The starting design was a nanobody directed at a transcription regulator from Halobacteria, a TrmB N-terminal domain-containing protein, of which the sequence here may be a single domain.

Target: MNDVNRDKKGQFESEHGATVETVFEAMEPMEPYTTGEIADMVDAPRRTVYNYLEELAGQGRVRKKKPEPRRAIWIRTI

Starting nanobody: QVQLQESGGGLVQAGGSLRLSCAVSGSSEVIHAMGWYRQAPGKQREFVASITDVGRIDYRDSVKGRFTISRDNAKNTVYLQMNSLKPEDTAVYYCNALFDDPEDGEFVGLYWGQGTQVTVSS

The predicted pose of the binder on its target:
């Protein structure tokens, strides 16, 4: 089983060690970021970071704005 | 037009206290969160504290225990009580406010004040 397929709990383990909490801790509160900026900050794939950000938004810890269909801006609020 | 107005800055001796206020006007939209950033000369702006409409609070580690953020939702005003001030707290302090879209849970905008100077002398 490779690293991408080891998490059966609905989480992907990044080859770079990034997690939902790593993404959260990389963000300054009340500061806007794109998905790509965060991905660069944590050195992780954009799609992995997007999925973690969606989880954080579902937890109420970040807020999202989609000015265009493939672009999201995220703000950590707690 | 949304406007944020900071007040309460000034000159204070180390160990002293100041209370900053930031009043938001010009919108009937819901303010999800309000916060404070600061910027010292030649440095990047840095987070200080934030508070959400449900009272969840975050602080920069270096101000925990000395600074207290609060908000008065009826006045659309956020406060920063700054105690035990140190020379390294010297900066221009900016407030910001994050407005929600009431229909879809996305944010509409993040707005900044013009800043208030805080100077802590030793």
């Amino acid at each position: 089983m490779n690293d991408v397929n080891r998490d059966k709990k609905g989480q992907f383990e990044s080859e770079h060690g990034a997690t939902v909490e790593t993404v959260f801790e990389a963000m300054e509160p009340m500061e806007p970021y794109t998905t790509g900026e965060i991905a660069d900050m944590v050195d992780a794939p954009r799609r992995t970071v997007y999925n973690y950000l969606e989880e954080l938004a579902g937890q109420g810890r970040v807020r999202k704005k989609k000015p265009e269909p493939r672009r999201a801006i995220w703000i950590r609020t707690i | 037009q949304v406007q944020l107005q900071e007040s309460g800055g000034g000159l204070v001796q180390a160990g002293g206290s100041l209370r900053l206020s930031c009043a938001v006007s010009g919108s009937s939209e819901v303010i999800h969160a309000m916060g404070w950033y600061r910027q010292a000369p030649g440095k990047q702006r840095e987070f200080v504290a934030s508070i959400t409409d449900v009272g969840r609070i975050d602080y920069r580690d270096s101000v925990k225990g000395r600074f207290t953020i609060s908000r008065d939702n009826a006045k659309n005003t956020v406060y920063l009580q700054m105690n035990s001030l140190k020379p390294e707290d010297t900066a221009v302090y900016y407030c910001n406010a994050l407005f929600d879209d009431p229909e879809d849970g996305e944010f509409v905008g993040l707005y900044w004040g013009q800043g208030t100077q805080v100077t802590v002398s030793s």

Every structure and binding effect described here was computed, and none was measured. Numbering runs sequentially along each chain rather than following an antibody scheme.

The nanobody sat on target loops spanning Glu28 to Pro32, Arg63 to Lys66 and Ile73 to Ile78. Its CDR3 ran along the basic stretch beginning at Arg63, its CDR2 lay near the target's Arg76 to Ile78, and framework residues Tyr37 and Phe47 met the target's Pro29 and Met30. Each mutant was built on the incumbent, the best design up to that point. Mutations are always in the nanobody.

## Positions 50 and 107

The first mutant had asparagine in place of Ser50 and leucine in place of Phe107. Ser50, in CDR2, only grazed the target's Pro29, Met30 and Thr77. Phe107, in CDR3, packed against the target's Arg63, Lys64, Lys65, Ile73 and Ile75 and formed a backbone hydrogen bond with Lys64.

The predicted outcome was essentially no change in affinity, and the incumbent stayed. Leu107 made no lasting contact and other CDR3 contacts shifted, while Asn50 rested on the target's Met30 and hydrogen-bonded to the Thr77 backbone. A gain at one site may have offset a loss at the other.

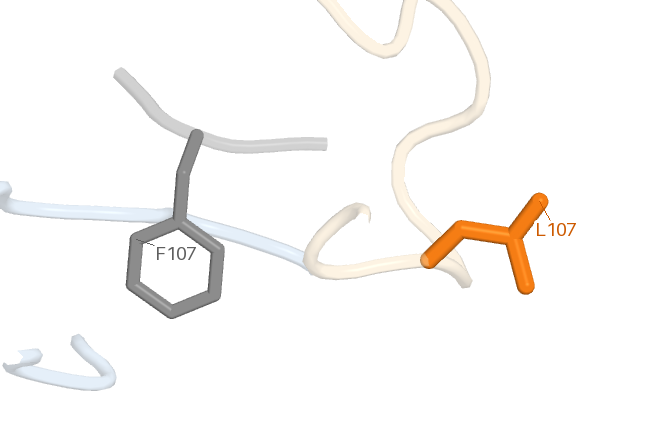
Leucine in place of Phe107, with the old binder overlaid on the new pose and no target residue near enough to draw; close-ups show old side chains gray, new ones orange and target residues blue. Each close-up shows one of several predicted models, with close polar atoms joined by dashes; only those that persist from model to model count as bonds in the text.

## Position 107

Leucine in place of Phe107 was then tried alone, removing the ring that lay among the target's lysines and isoleucines. Per the model, it probably impaired recognition severely, and no reliable pose emerged. Leucine likely covers too little of this broad patch. The comparison suggests that Asn50 had compensated in the previous mutant.

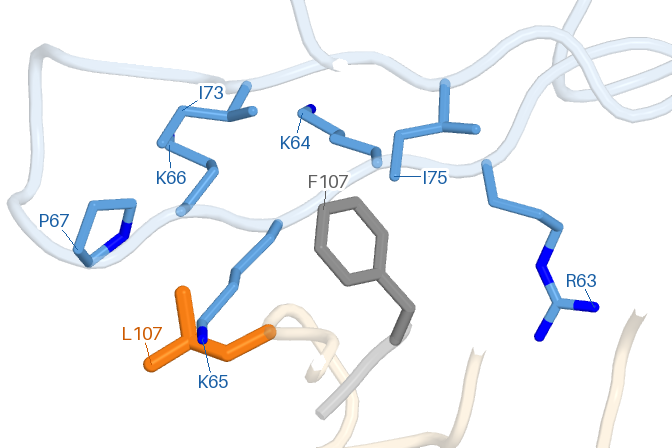
Leucine in place of Phe107, overlaid on the earlier pose beside target Arg63 to Pro67, Ile73 and Ile75.

## Positions 32 and 105

This mutant had leucine in place of His32 and proline in place of Gly105. His32, in CDR1, touched the target's Thr77 and hydrogen-bonded to Arg63, which the backbone of Gly105 in CDR3 also bound.

Modeling suggested much looser binding than the incumbent's, with no dependable placement. Leucine's side chain cannot hydrogen-bond and proline restricts the backbone, so either could have disturbed the hold on Arg63.

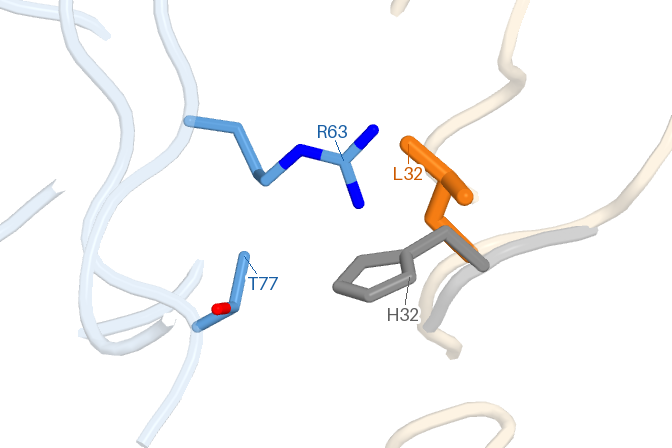
Leucine in place of His32, overlaid on the earlier pose near target Arg63 and Thr77.

## Position 107

Arginine in place of Phe107 put a positive charge where the ring had met the target's Arg63, Lys64 and Lys65. This mutant was predicted to be the weaker binder, and its pose was uncertain. Like charges probably repelled, and arginine is a poor partner for the nearby isoleucines.

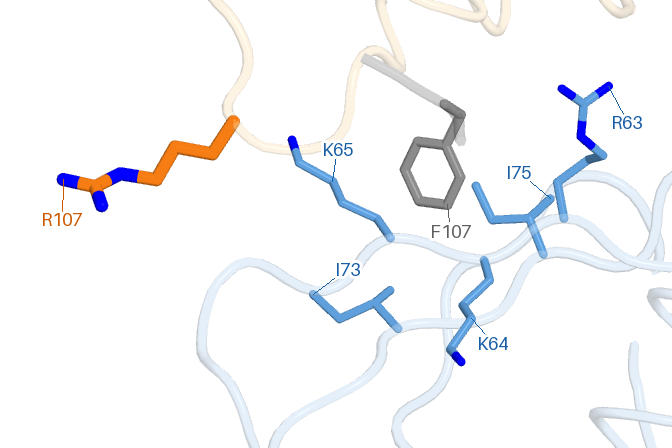
Arginine in place of Phe107, overlaid on the earlier pose among target Arg63 to Lys65, Ile73 and Ile75.

## Position 107

Methionine in place of Phe107 offered the same patch, including the target's Ile73 and Ile75, a flexible nonpolar chain. The prediction was a large loss of affinity, without a settled pose. Hydrophobicity alone seemed insufficient, perhaps because a flat, rigid ring fits better between the target's long side chains.

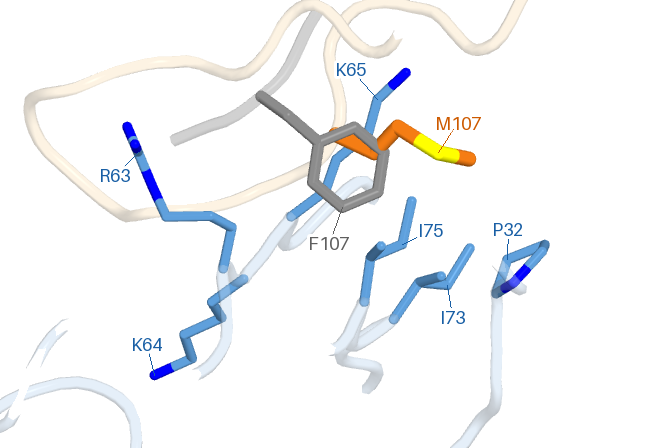
Methionine in place of Phe107, overlaid on the earlier pose with target Pro32, Arg63 to Lys65, Ile73 and Ile75.

## Positions 32, 98 and 105

Three mutations came together: glutamate in place of His32, valine in place of Leu98 and aspartate in place of Gly105. His32 and Gly105 hydrogen-bonded to the target's Arg63, and Leu98 in CDR3 leaned on its Ile75.

According to the model, recognition probably suffered badly, and the nanobody could not be placed with confidence. Extra acids near Arg63 did not make up for whatever was lost, possibly packing or loop shape.

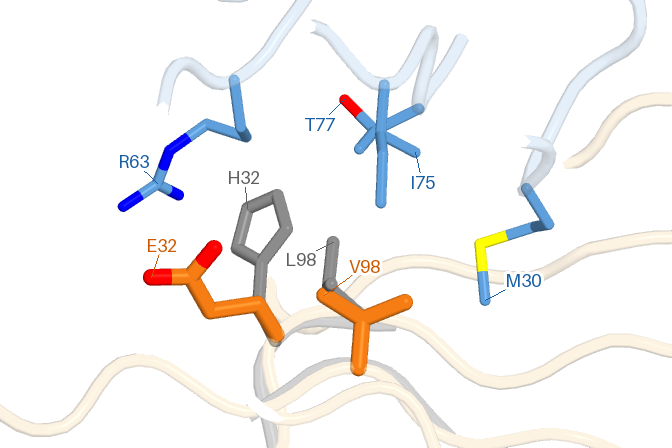
Valine in place of Leu98 and glutamate in place of His32, overlaid on the earlier pose with target Met30, Arg63, Ile75 and Thr77.

## Position 108

Isoleucine in place of Val108 enlarged a CDR3 residue whose backbone hydrogen-bonded to the target's Lys65. The modeled complex suggested tighter binding, and this mutant became the incumbent.

Ile108 kept that bond and added no contact of its own. Elsewhere, the nanobody's Tyr37 gained a hydrogen bond to the target's Glu31, and His32 stopped packing on Arg63. The benefit may have been indirect, with the larger β-branched side chain steadying the loop.

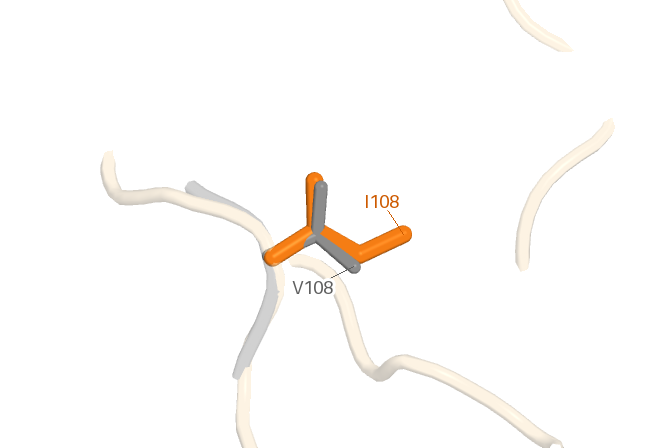
Isoleucine in place of Val108, with no target residue close enough to draw.

## Position 34

Alanine in place of Met34 shortened a CDR1 residue that just brushed the target's Met30. Built on the Ile108 incumbent, it was the weaker binder in the prediction and was dropped.

Ala34 still brushed Met30, and the nanobody's His32, Ala33 and Leu98 even gained packing, so the contacts do not explain the loss. This position usually faces the nanobody core, where alanine might leave a cavity.

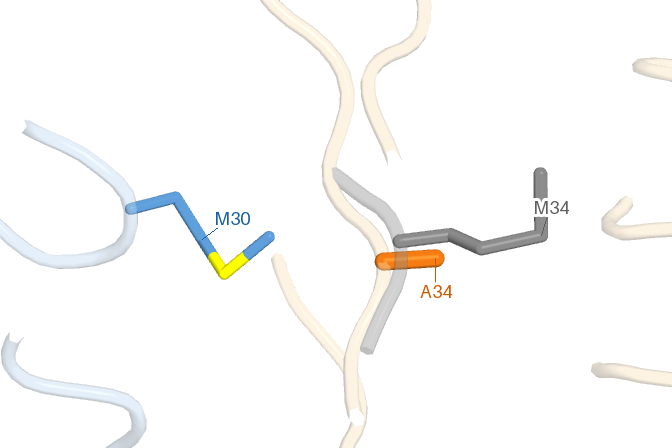
Alanine in place of Met34, beside target Met30.

## Position 106

Aspartate in place of Glu106 kept the charge on a shorter chain. Glu106, in CDR3, lay against the target's Lys64 and Lys65 and hydrogen-bonded to the Lys66 backbone.

Predicted affinity fell steeply, and no trustworthy pose remained. Negative charge was evidently not enough, and a carboxylate held so near the backbone may have upset the loop's conformation.

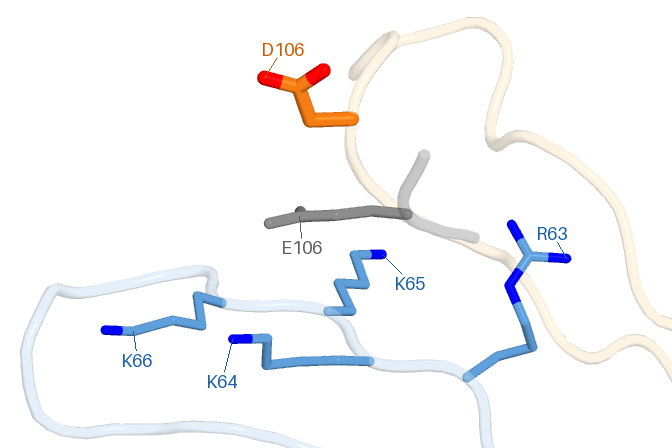
Aspartate in place of Glu106, overlaid on the earlier pose along target Arg63 to Lys66.

## Position 105

Alanine in place of Gly105 added a methyl group where the backbone bonded to the target's Arg63. The model indicated that this probably harmed recognition greatly, and it left the pose unresolved. The loop may need a backbone turn that only glycine makes easily, which would also fit the mutants carrying proline or aspartate here.

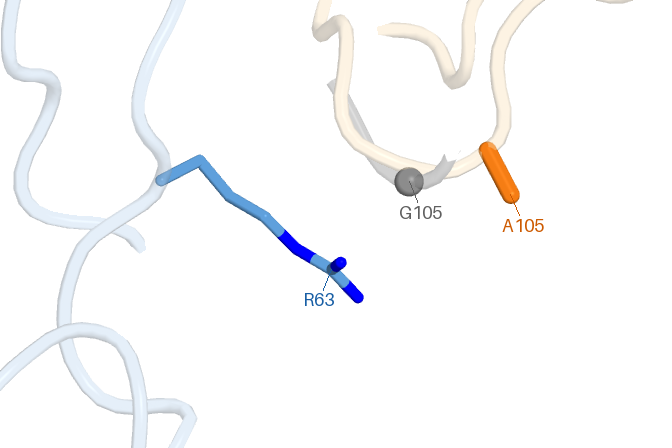
Alanine in place of Gly105, near target Arg63.

## Positions 98, 100 and 106

This mutant carried phenylalanine in place of Leu98, valine in place of Asp100 and glutamine in place of Glu106. Leu98 packed on the target's Met30 and Ile75, Asp100 formed a salt bridge with Arg63, and Glu106 lay along Lys64 to Lys66.

The modeling pointed to far looser binding and gave no convincing complex. Losing two acids opposite a basic surface is a plausible cause, though crowding by Phe98 could also have contributed.

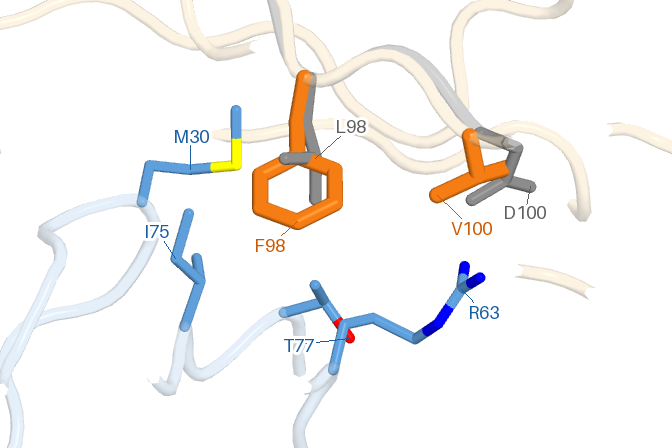
Phenylalanine in place of Leu98 and valine in place of Asp100, overlaid on the earlier pose with target Met30, Arg63, Ile75 and Thr77.

## Positions 57 and 106

Leucine in place of Ile57, a CDR2 residue without lasting target contact, was paired with aspartate in place of Glu106, which bordered the target's Lys64 to Lys66. The mutant was expected to be much the weaker binder, and its placement was unreliable. Asp106 had done similar damage alone and probably accounted for this.

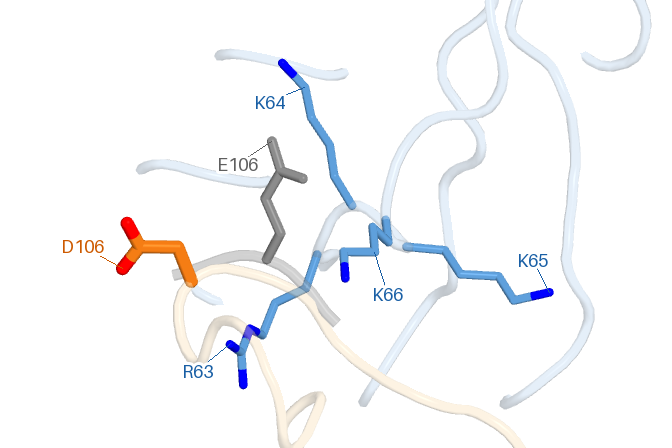
Aspartate in place of Glu106, beside target Arg63 to Lys66.

## Position 100

Arginine in place of Asp100 reversed the charge of the residue salt-bridged to the target's Arg63. The computed outcome was a large loss of affinity, with no credible pose. An attraction had presumably become a repulsion between two arginines.

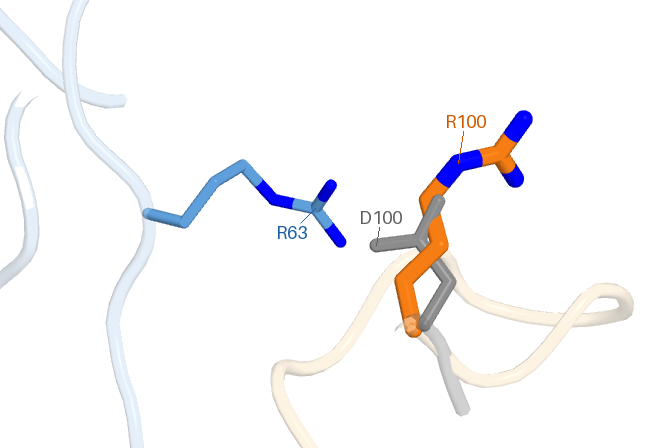
Arginine in place of Asp100, overlaid on the earlier pose near target Arg63.

## Position 107

Tryptophan in place of Phe107 enlarged the ring lying on the target's Arg63 to Lys65, Ile73 and Ile75. Per the model, it probably impaired recognition, and it was not kept.

Trp107 retained the old contacts, reached the target's Pro32 and hydrogen-bonded to the Arg63 backbone. However, the nanobody's Glu106 lost its packing on Lys65, and Leu110 its packing on Met30. An aromatic ring seemed to preserve the pose, but the larger one may have displaced its neighbors.

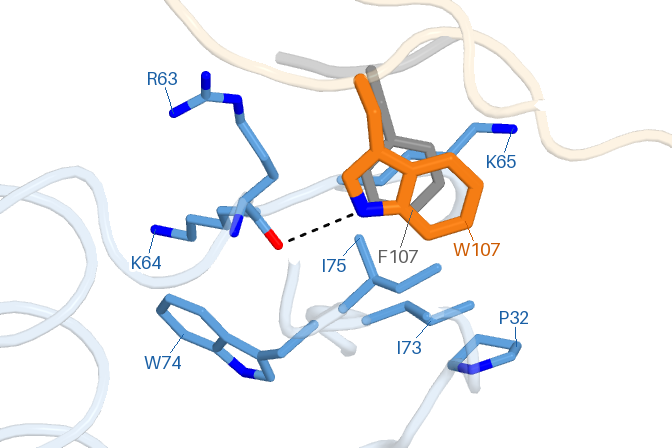
Tryptophan in place of Phe107, among target Pro32, Arg63 to Lys65 and Ile73 to Ile75.

## Positions 108 and 110

Leucine in place of Ile108 came with asparagine in place of Leu110. The Ile108 backbone bonded to the target's Lys65, and Leu110 covered its Met30, Pro32 and Ile75.

The prediction suggested sharply loosened binding, with no clear pose. A polar amide suits that nonpolar cluster poorly, although the loss of β-branching at 108 may also have mattered.

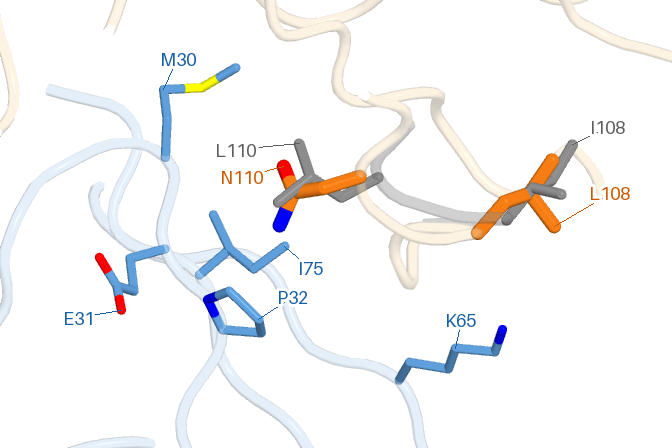
Asparagine in place of Leu110 and leucine in place of Ile108, overlaid on the earlier pose with target Met30 to Pro32, Lys65 and Ile75.

## Positions 32 and 35

This mutant had glutamine in place of His32 and glutamine in place of Gly35, both in CDR1. His32 hydrogen-bonded to the target's Arg63 and touched Thr77, while Gly35 lay just within reach of Met30.

It was modeled as a far weaker binder whose position stayed in doubt. Gln32 may have missed the histidine's geometry, or Gln35 may have taken up room needed by Met30.

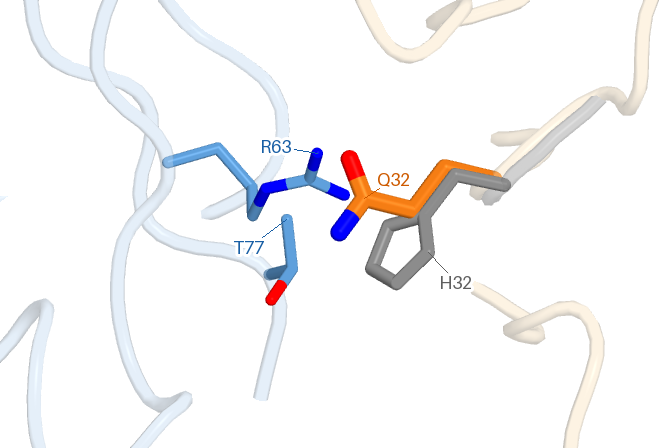
Glutamine in place of His32, overlaid on the earlier pose near target Arg63 and Thr77.

## Positions 56, 57 and 58

CDR2 received glutamate in place of Arg56, leucine in place of Ile57 and glutamate in place of Asp58. Arg56 packed on the target's Ile78, Ile57 had no persistent contact, and Asp58 formed a salt bridge with Arg76.

The predicted outcome was a gain of affinity, and the triple mutant, still carrying Ile108, became the incumbent. Both glutamates packed on Ile78 and Leu57 grazed it, while the salt bridge disappeared. The nanobody's Ser50 gained a hydrogen bond to the target's Thr77 backbone, as Asn50 had earlier. A better-seated CDR2, or its more negative charge, may have helped, but no single mutation can be credited.

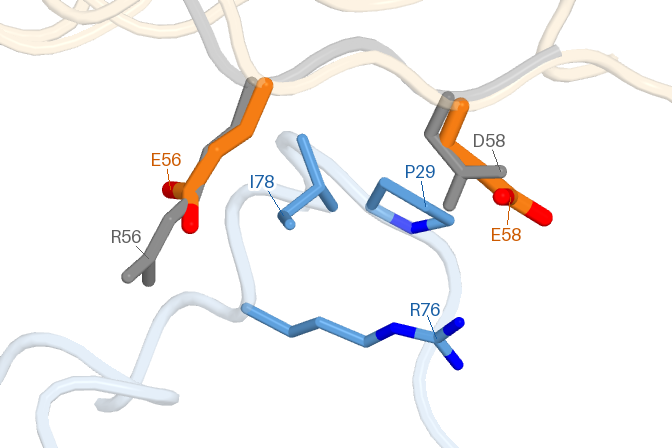
Glutamate in place of both Asp58 and Arg56, with target Pro29, Arg76 and Ile78.

## Positions 107, 108 and 110

Glutamine in place of Phe107, threonine in place of Ile108 and isoleucine in place of Leu110 were combined. The old residues lay along the target's Arg63 to Lys65 and covered Met30, Pro32, Ile73 and Ile75.

By the model's account, recognition was probably much impaired, and no firm pose was found. Losing the ring is the likeliest cause given the single mutants at 107, though the other mutations may have added to it.

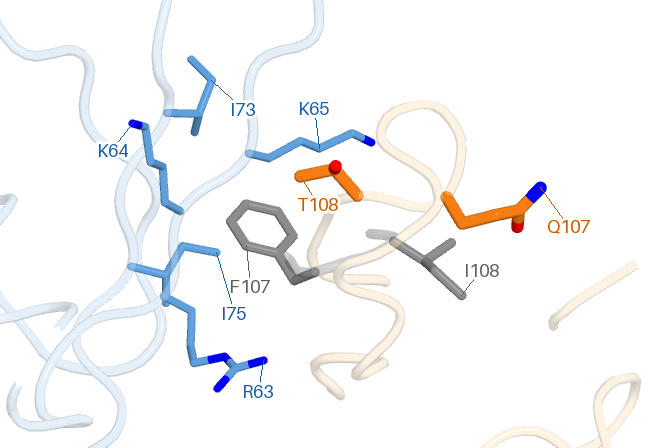
Glutamine in place of Phe107 and threonine in place of Ile108, overlaid on the earlier pose with target Arg63 to Lys65, Ile73 and Ile75.

## Positions 52 and 106

This mutant had aspartate in place of Thr52 and serine in place of Glu106. In the incumbent, Thr52 in CDR2 touched the target's Ile78, and Glu106 packed on Lys64 and Lys65.

The modeled complex suggested tighter binding, and both mutations were kept. Asp52 stayed on Ile78, while Ser106 packed on Lys66 and bonded to Arg63 through its backbone. The nanobody's Asp104 gained a salt bridge with Lys66, and Phe107 gained a backbone hydrogen bond to that lysine while leaving Ile73. A small neutral residue at 106 may have let CDR3 settle more closely, but its effect was not separated from that of Asp52.

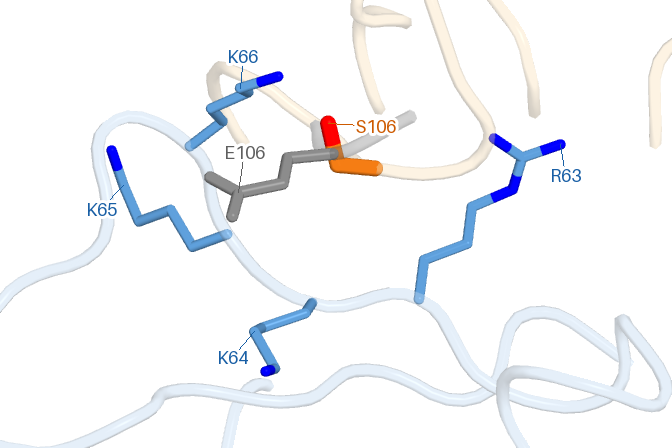
Serine in place of Glu106, along target Arg63 to Lys66.

## The overall best design

That mutant was the best overall, differing from the start by Asp52, Glu56, Leu57, Glu58, Ser106 and Ile108. It was predicted to bind far better than the starting design, with moderate confidence in the interface.

Final nanobody: QVQLQESGGGLVQAGGSLRLSCAVSGSSEVIHAMGWYRQAPGKQREFVASIDDVGELEYRDSVKGRFTISRDNAKNTVYLQMNSLKPEDTAVYYCNALFDDPEDGSFIGLYWGQGTQVTVSS

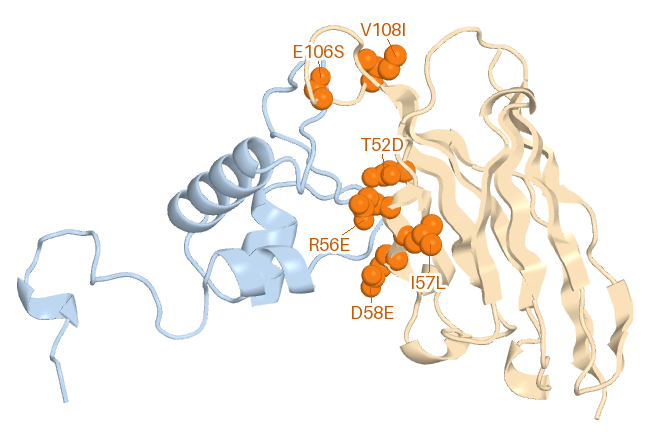
The whole final complex, with the target pale blue, the nanobody pale orange and side chains that differ from the start as orange spheres.

The predictions favored a CDR3 that pairs its backbone with the target's Arg63 to Lys66. That meant phenylalanine at 107, glycine at 105, isoleucine over valine at 108, and aspartates at 100 and 104 facing Arg63 and Lys66. His32 also held Arg63, and the nonpolar Leu98 and Leu110 together covered the target's Met30, Pro32 and Ile75, although those three nanobody residues were only changed in combinations. Serine at 106 and an acidic CDR2 around the target's Ile78 were likewise favored as parts of combinations.

The predictions disfavored positive charge at 100 or 107, a nonaromatic or larger side chain at 107, even a methyl group at 105, aspartate at 106 and trimming Met34 to alanine. CDR2 appeared to leave room for change, whereas the tip of CDR3 seemed to need the right shape as much as the right charge.